The target, an adenylyltransferase AadA C-terminal domain-containing protein from Paenibacillus algorifonticola (possibly a single domain of it), had the sequence: MKSILYDVQHASTDIIETPMYISLNLCRVLFYLREGAVSSKKEGGDWGMQALPSEYRPIIQHCLNEYSGSEDSTALNREKLTDFADYMLSEINKINRIAMD

The starting binder, a nanobody, had the sequence: QVQLVESGGGLVQPGGSLRLSCAASRSIADFDIVGWYRQAPGKERESVASHFFDGLIFYADSVKGRFTISRDNAKNTVYLQMNSLKPEDTAVYYCTTVDRKTDEVSWGQGTQVTVSS

This is the structural model for those sequences.
């Protein structure tokens, strides 16, 4: 996996190619910004299942299942993934605490 | 299991500077999140600074512009440069990391910073 400066800033496009990685990392960032928690991918996803609008729970649950090694053949809808990334970026940007090095 | 050891704390006058170090027992390139937290007596632990995913850096409002988080991969060390220190910065400072592959969250044992006349 490529570690790049723009992982979160490019989430609306990157989420299509790597939905598990991007979705869980968006959860980790927002969890940190809202609650001050540094988290694992599992912890970020678990937080997202509880804290985010219910319409995104199927995406987050799918990503958690994939992360844990559980088989999940559900196809994720491209438009729903993009909507999730856009929602998460909007919530992250509202907090206005992102600093780029 | 990674071990994290903080150092560089101490007593400093208001307006002074300190640089905290967090030495890791293995390569810090393994971590996708590194961060600094602090806890003053009788208060909740709070995030101070975090470095996410090789590029995103967050600071608490109370330290923004005064503190700088950085990494030195060659020394396996995370730093917190603290300038213009104030009495309210007095706390135990903790380093934290999340392993990119194993998802393990680790914490150091802390280093005391005291800002007092």

The site comprised a target helix bearing Arg28, Val29, Tyr32 and Leu33, the stretch from Gly36 to Lys42, nearby Tyr67, and a loop from Ile4 to Gln9. The binder met it with all three CDR loops and part of its framework. Numbering is sequential along each chain and follows no antibody scheme. Every structure and outcome here came from computational prediction, and none was measured in an experiment.

Round 1 put serine in place of Asp103 in CDR3, which had packed against target Ser40, Lys41 and Tyr67 and hydrogen-bonded to Tyr67 and the backbone of Lys41 and Lys42. The variant came out far behind the starting design in the prediction, with no reliable placement on the target. Serine, short and neutral, probably could not sustain those bonds.

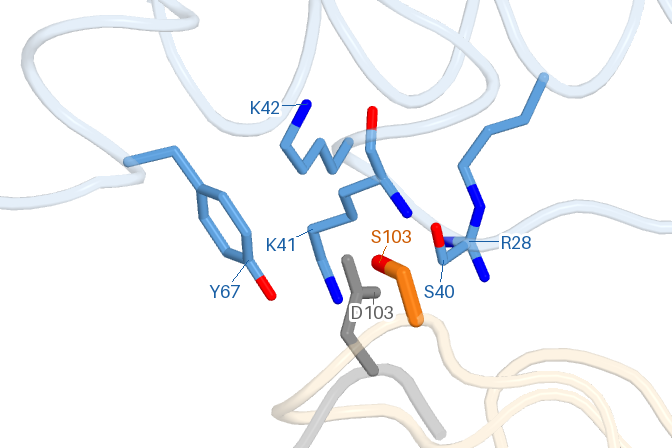
Serine (orange) in place of Asp103 (gray), overlaid on the earlier pose, with target residues including Lys41 and Tyr67 in blue. The close-ups each come from a single predicted structure, whose polar contacts are dashed; a bond that most other predictions lack is treated as absent in the text.

Round 2 altered CDR2 of the template (the best design so far), with aspartate in place of Ser50, isoleucine in place of Phe53 and valine in place of Gly55. Ser50 had hydrogen-bonded to target Tyr32, Phe53 had lain against target Val8, Asn25 and Val29, and Gly55 had grazed target Leu5. The set was predicted to destabilize the complex greatly. No dependable structure emerged to single out a cause.

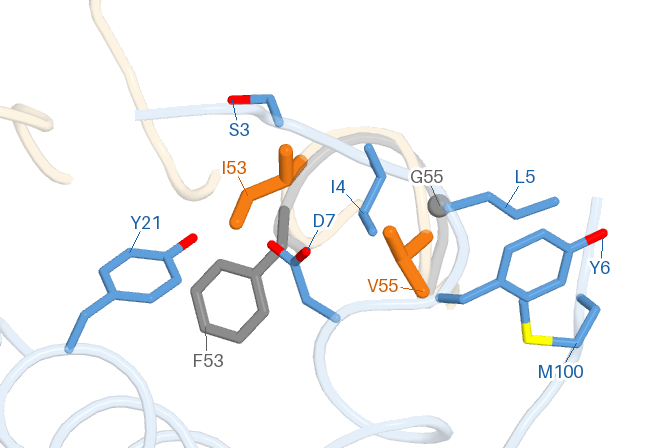
Isoleucine in place of Phe53 and valine in place of Gly55, overlaid on the earlier pose near target Leu5 and Tyr6.

Round 3 combined glutamate in place of Asp32, glycine in place of Ser50 and tyrosine in place of Asp103. Asp32, in CDR1, had formed salt bridges with target Arg28 and Lys41, and the others had made the bonds described above. This variant fell far behind in the prediction, and its position was uncertain. Disturbing three polar contact points together may have been too much.

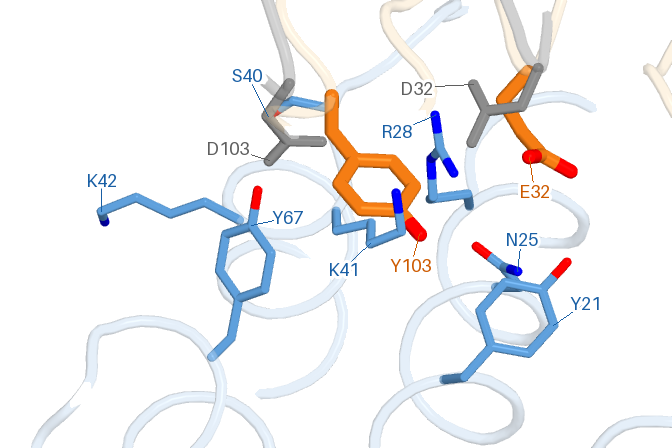
Tyrosine in place of Asp103 and glutamate in place of Asp32, overlaid on the earlier pose near target Arg28 and Lys41.

Round 4 tried isoleucine in place of Gly55, which had only brushed target Leu5. The mutation was predicted to stabilize the complex and entered the template. Ile55 rested against target Leu5 and Tyr6, probably supplying hydrophobic surface that glycine lacked.

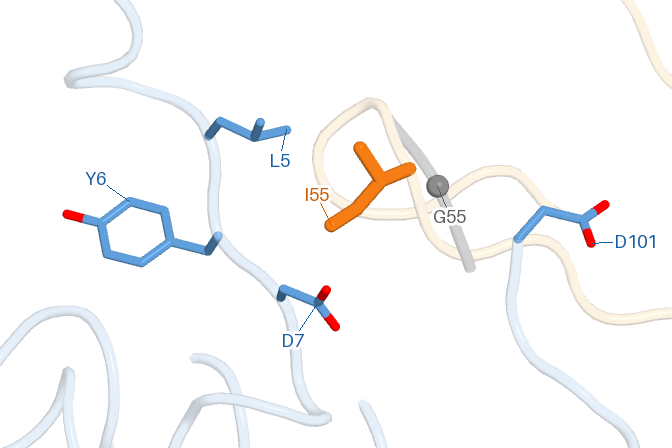
Isoleucine in place of Gly55, near target Leu5 and Tyr6.

Round 5 introduced asparagine in place of Leu56, histidine in place of Phe58 and leucine in place of Arg100. In CDR2, Leu56 had touched target Val8, and Phe58 target Val29, Tyr32, Leu33 and Asn96; in CDR3, the Arg100 backbone had bonded to target Lys41. The prediction put the variant far behind. The binder sat differently, with Asn56 on target Leu33, His58 on target Glu35 and Gly36, and Leu100 on target Ile4 and Arg28. A more polar CDR2 may have suited the hydrophobic helix face poorly.

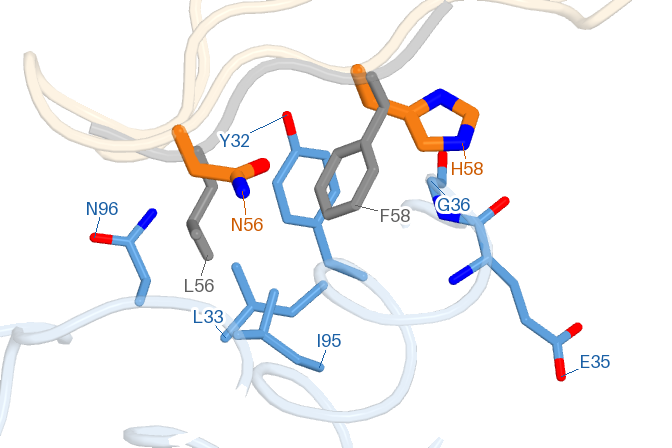
Histidine in place of Phe58 and asparagine in place of Leu56, near target Leu33 and Glu35, with the old binder overlaid on the new pose.

Round 6 put leucine in place of Asp54, a CDR2 residue with no consistent target contact. It came out behind in the prediction. Leu54 found no steady partner either, while neighboring Ile55 lost target Tyr6, which may explain the cost.

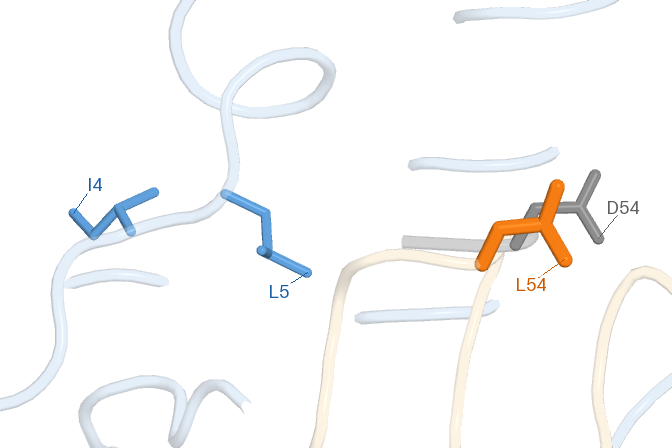
Leucine in place of Asp54, near target Ile4 and Leu5.

Round 7 paired methionine in place of Phe52, which had lain on target Val29 and Tyr32, with valine in place of Thr96, which had touched target Val38 from CDR3. The pair was predicted to destabilize the complex strongly. Both new residues kept the same partners, so the contacts did not explain the result.

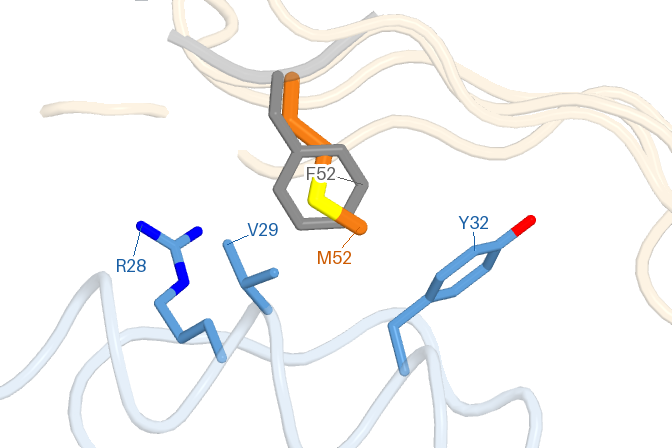
Methionine in place of Phe52, near target Val29 and Tyr32.

Round 8 tested isoleucine in place of Phe58, whose ring had spanned target Val29, Tyr32, Leu33 and Asn96. The variant finished behind in the prediction. Ile58 reached only Tyr32 and Leu33, although binder Leu56 picked up Val29. The smaller side chain apparently covered the helix less well.

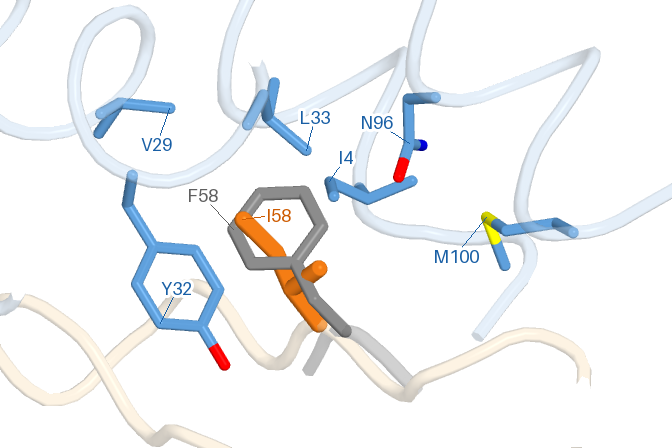
Isoleucine in place of Phe58, near target Val29, Tyr32 and Leu33.

Round 9 used leucine in place of Ser50 and tyrosine in place of Arg100, hydrogen-bond partners of target Tyr32 and Lys41, respectively. A large destabilization was predicted. Tyr100 kept the backbone bond, but Leu50 touched Tyr32 without bonding, and binder Ile55 lost target Tyr6. New contacts elsewhere with target Arg28 and Lys41 did not compensate. Leucine may have been too bulky beside Tyr32, though neither mutation was tested alone.

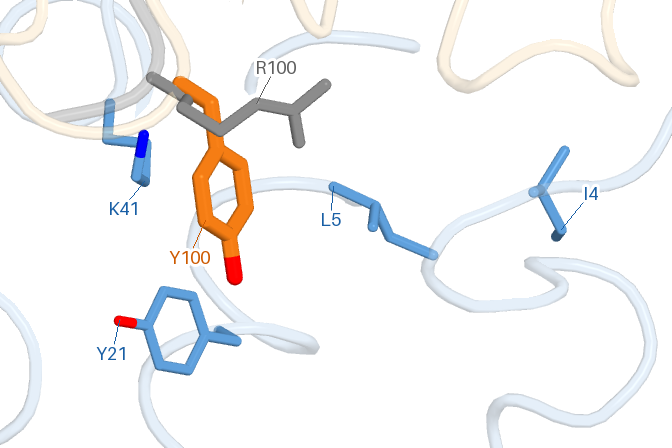
Tyrosine in place of Arg100, near target Ile4 and Lys41.

Round 10 brought isoleucine in place of Ser50, proline in place of Phe52 and glutamine in place of Val98. The first two had met target Tyr32, Phe52 also Val29, and Val98 target Ser40. The design came out far behind in the prediction and could not be placed reliably. Proline might have distorted CDR2, but its effect was not isolated.

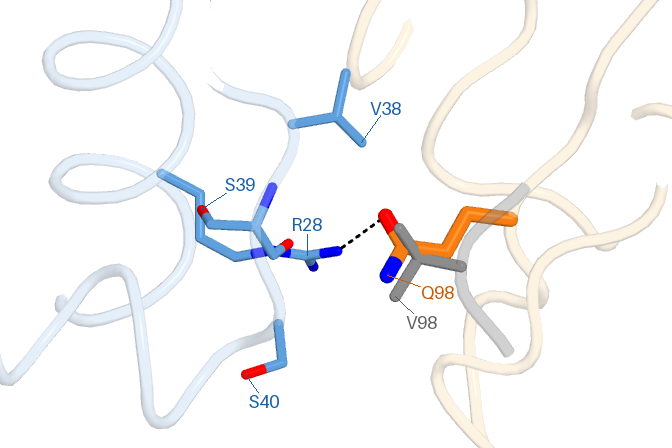
Glutamine in place of Val98, near target Ser39 and Ser40.

Round 11 put leucine in place of Phe52, previously on target Val29 and Tyr32, and glutamine in place of Leu56, previously on target Val8. The variant came out about level in the prediction and was not kept. The binder shifted, and both new residues bonded through their backbones to target Tyr32, while binder Asp32 lost its salt bridge to target Lys41. These and other gains and losses seemingly cancelled.

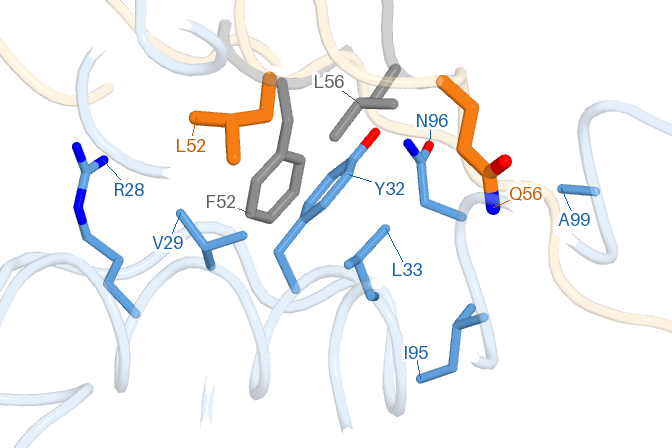
Glutamine in place of Leu56 and leucine in place of Phe52, near target Tyr32 and Leu33, with the old binder overlaid on the new pose.

Round 12 combined tyrosine in place of Phe52, threonine in place of Ile55 and lysine in place of Arg100. Their respective target partners had been Val29 and Tyr32, Leu5 and Tyr6, and Lys41. The design came out ahead in the prediction and became the template. Tyr52 and Lys100 kept those partners, whereas Thr55 merely grazed Tyr6. Binder Asp103 gained a hydrogen bond to target Ser40, and binder Ser50 lost its bond to Tyr32, leaving no clear explanation for the gain.

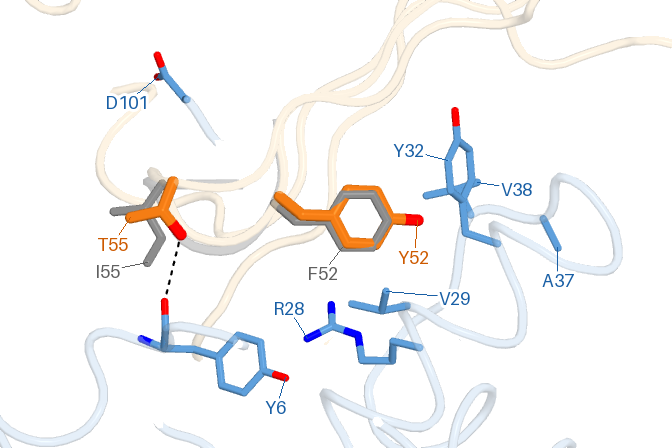
Tyrosine in place of Phe52 and threonine in place of Ile55, near target Tyr6, Val29 and Tyr32.

Round 13 retested isoleucine in place of Phe58, which now lay on target Val29, Tyr32 and Leu33. It was predicted to destabilize the complex severely, and gave no trustworthy arrangement. Together with round 8, this suggested that the broad ring mattered beyond simple hydrophobicity.

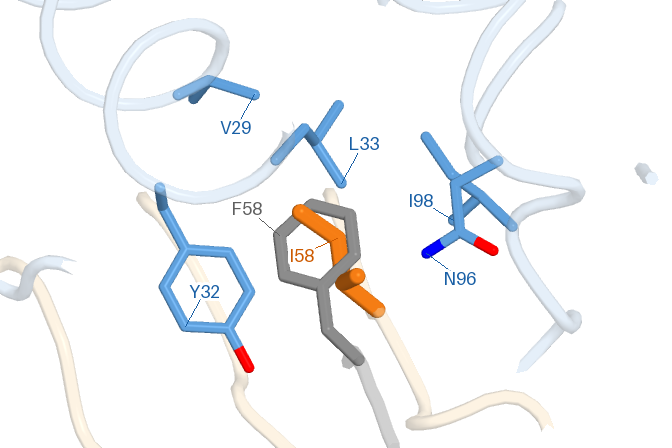
Isoleucine in place of Phe58, near target Tyr32, Leu33 and Ile98.

Round 14 put glycine in place of Thr55, which had scarcely reached target Tyr6. The variant landed far behind in the prediction, without a well-defined binding position. Since both isoleucine and threonine had outperformed glycine here, a branched side chain may have helped by restraining the loop.

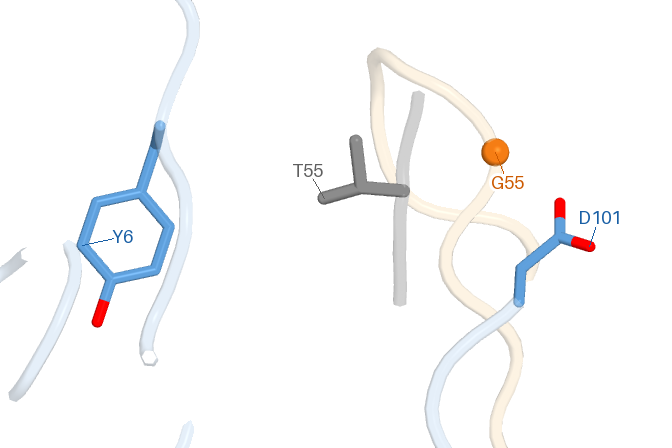
Glycine in place of Thr55, overlaid on the earlier pose near target Tyr6 and Asp101.

Round 15 tried tyrosine in place of Ile57, a CDR2 residue that had skimmed target Ala99 and Asp101. Predicted stability was essentially unchanged, and the template stood. Tyr57 only brushed target Ile98, consistent with a peripheral position, although binder Ser50 regained its bond to target Tyr32.

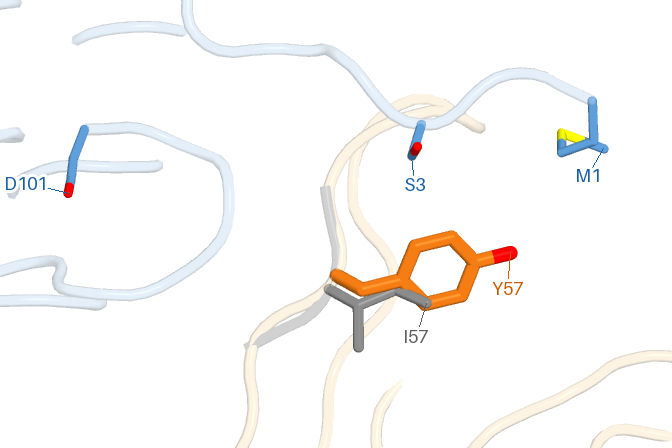
Tyrosine in place of Ile57, near target Met1, Ser3 and Asp101.

Round 16 paired phenylalanine in place of Tyr52, which had touched target Val29 and Tyr32, with leucine in place of Asp54, which had no steady partner. The pair was predicted to stabilize the complex and was carried forward. Phe52 kept both contacts, Leu54 nestled against target Leu5 and Asp7, and the backbones of Leu54 and Thr55 bonded to Asp7. Engaging this target loop plausibly helped, though the mutations were not separated. The design differed from the round 6 variant only by Thr55 and Lys100, so the contacts of Leu54 apparently depended on one or both.

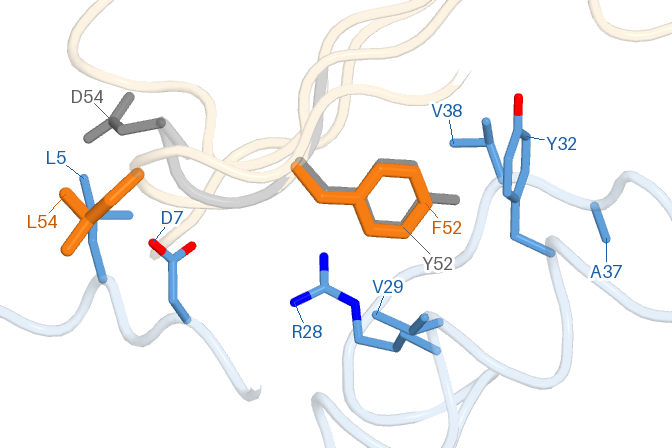
Phenylalanine in place of Tyr52 and leucine in place of Asp54, near target Leu5, Asp7 and Tyr32.

Round 17 introduced methionine in place of Leu54, glycine in place of Thr55 and arginine in place of Lys100. Leu54 had contacted target Leu5 and Asp7, Thr55 had bonded to target Asp7 and Gln9, and Lys100 had met target Ile4, Leu5 and Lys41. The variant came out far behind in the prediction. The binder shifted, Met54 and Gly55 made only glancing contact with Asp7, and Arg100 kept just the backbone bond to Lys41. A looser hold on the target loop was the likely cause.

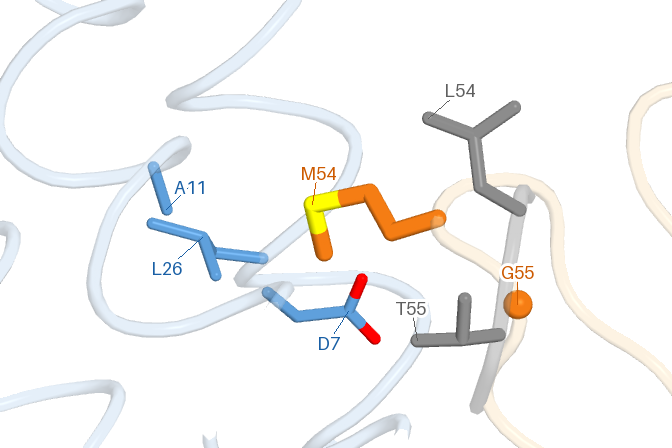
Methionine in place of Leu54 and glycine in place of Thr55, near target Asp7, with the old binder overlaid on the new pose.

The best design was that of round 16, which carried Leu54, Thr55 and Lys100 and came out far ahead of the start in the prediction, with a confidently modelled interface. Its sequence was: QVQLVESGGGLVQPGGSLRLSCAASRSIADFDIVGWYRQAPGKERESVASHFFLTLIFYADSVKGRFTISRDNAKNTVYLQMNSLKPEDTAVYYCTTVDKKTDEVSWGQGTQVTVSS

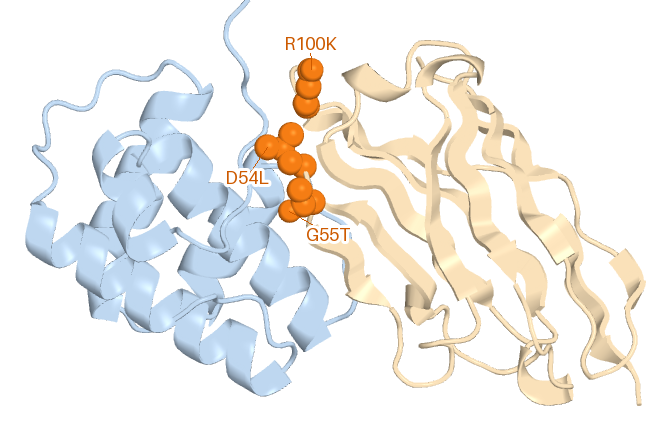
The final complex, with the target pale blue, the binder pale orange and side chains that differ from the start as orange spheres.

Overall, the predictions favored a binder with acidic residues facing the target's basic patch: Asp32 against Arg28 and Lys41, and especially Asp103 bonded to Tyr67 and the backbone of Lys41 and Lys42. They favored aromatic rings at binder positions 52, 53 and 58 over the helix around target Val29, with small Ser50 beside target Tyr32. Framework Tyr37 and Ser47, never varied, bonded to the target's Gly36 and Val38 backbone and to Tyr32, respectively. Toward the target's N-terminal loop, they favored a branched residue at binder position 55, best as threonine accompanied by Leu54 and Lys100. They disfavored serine at 103, isoleucine at 58, glycine at 55 and every combination that replaced Ser50, although that residue was never mutated alone.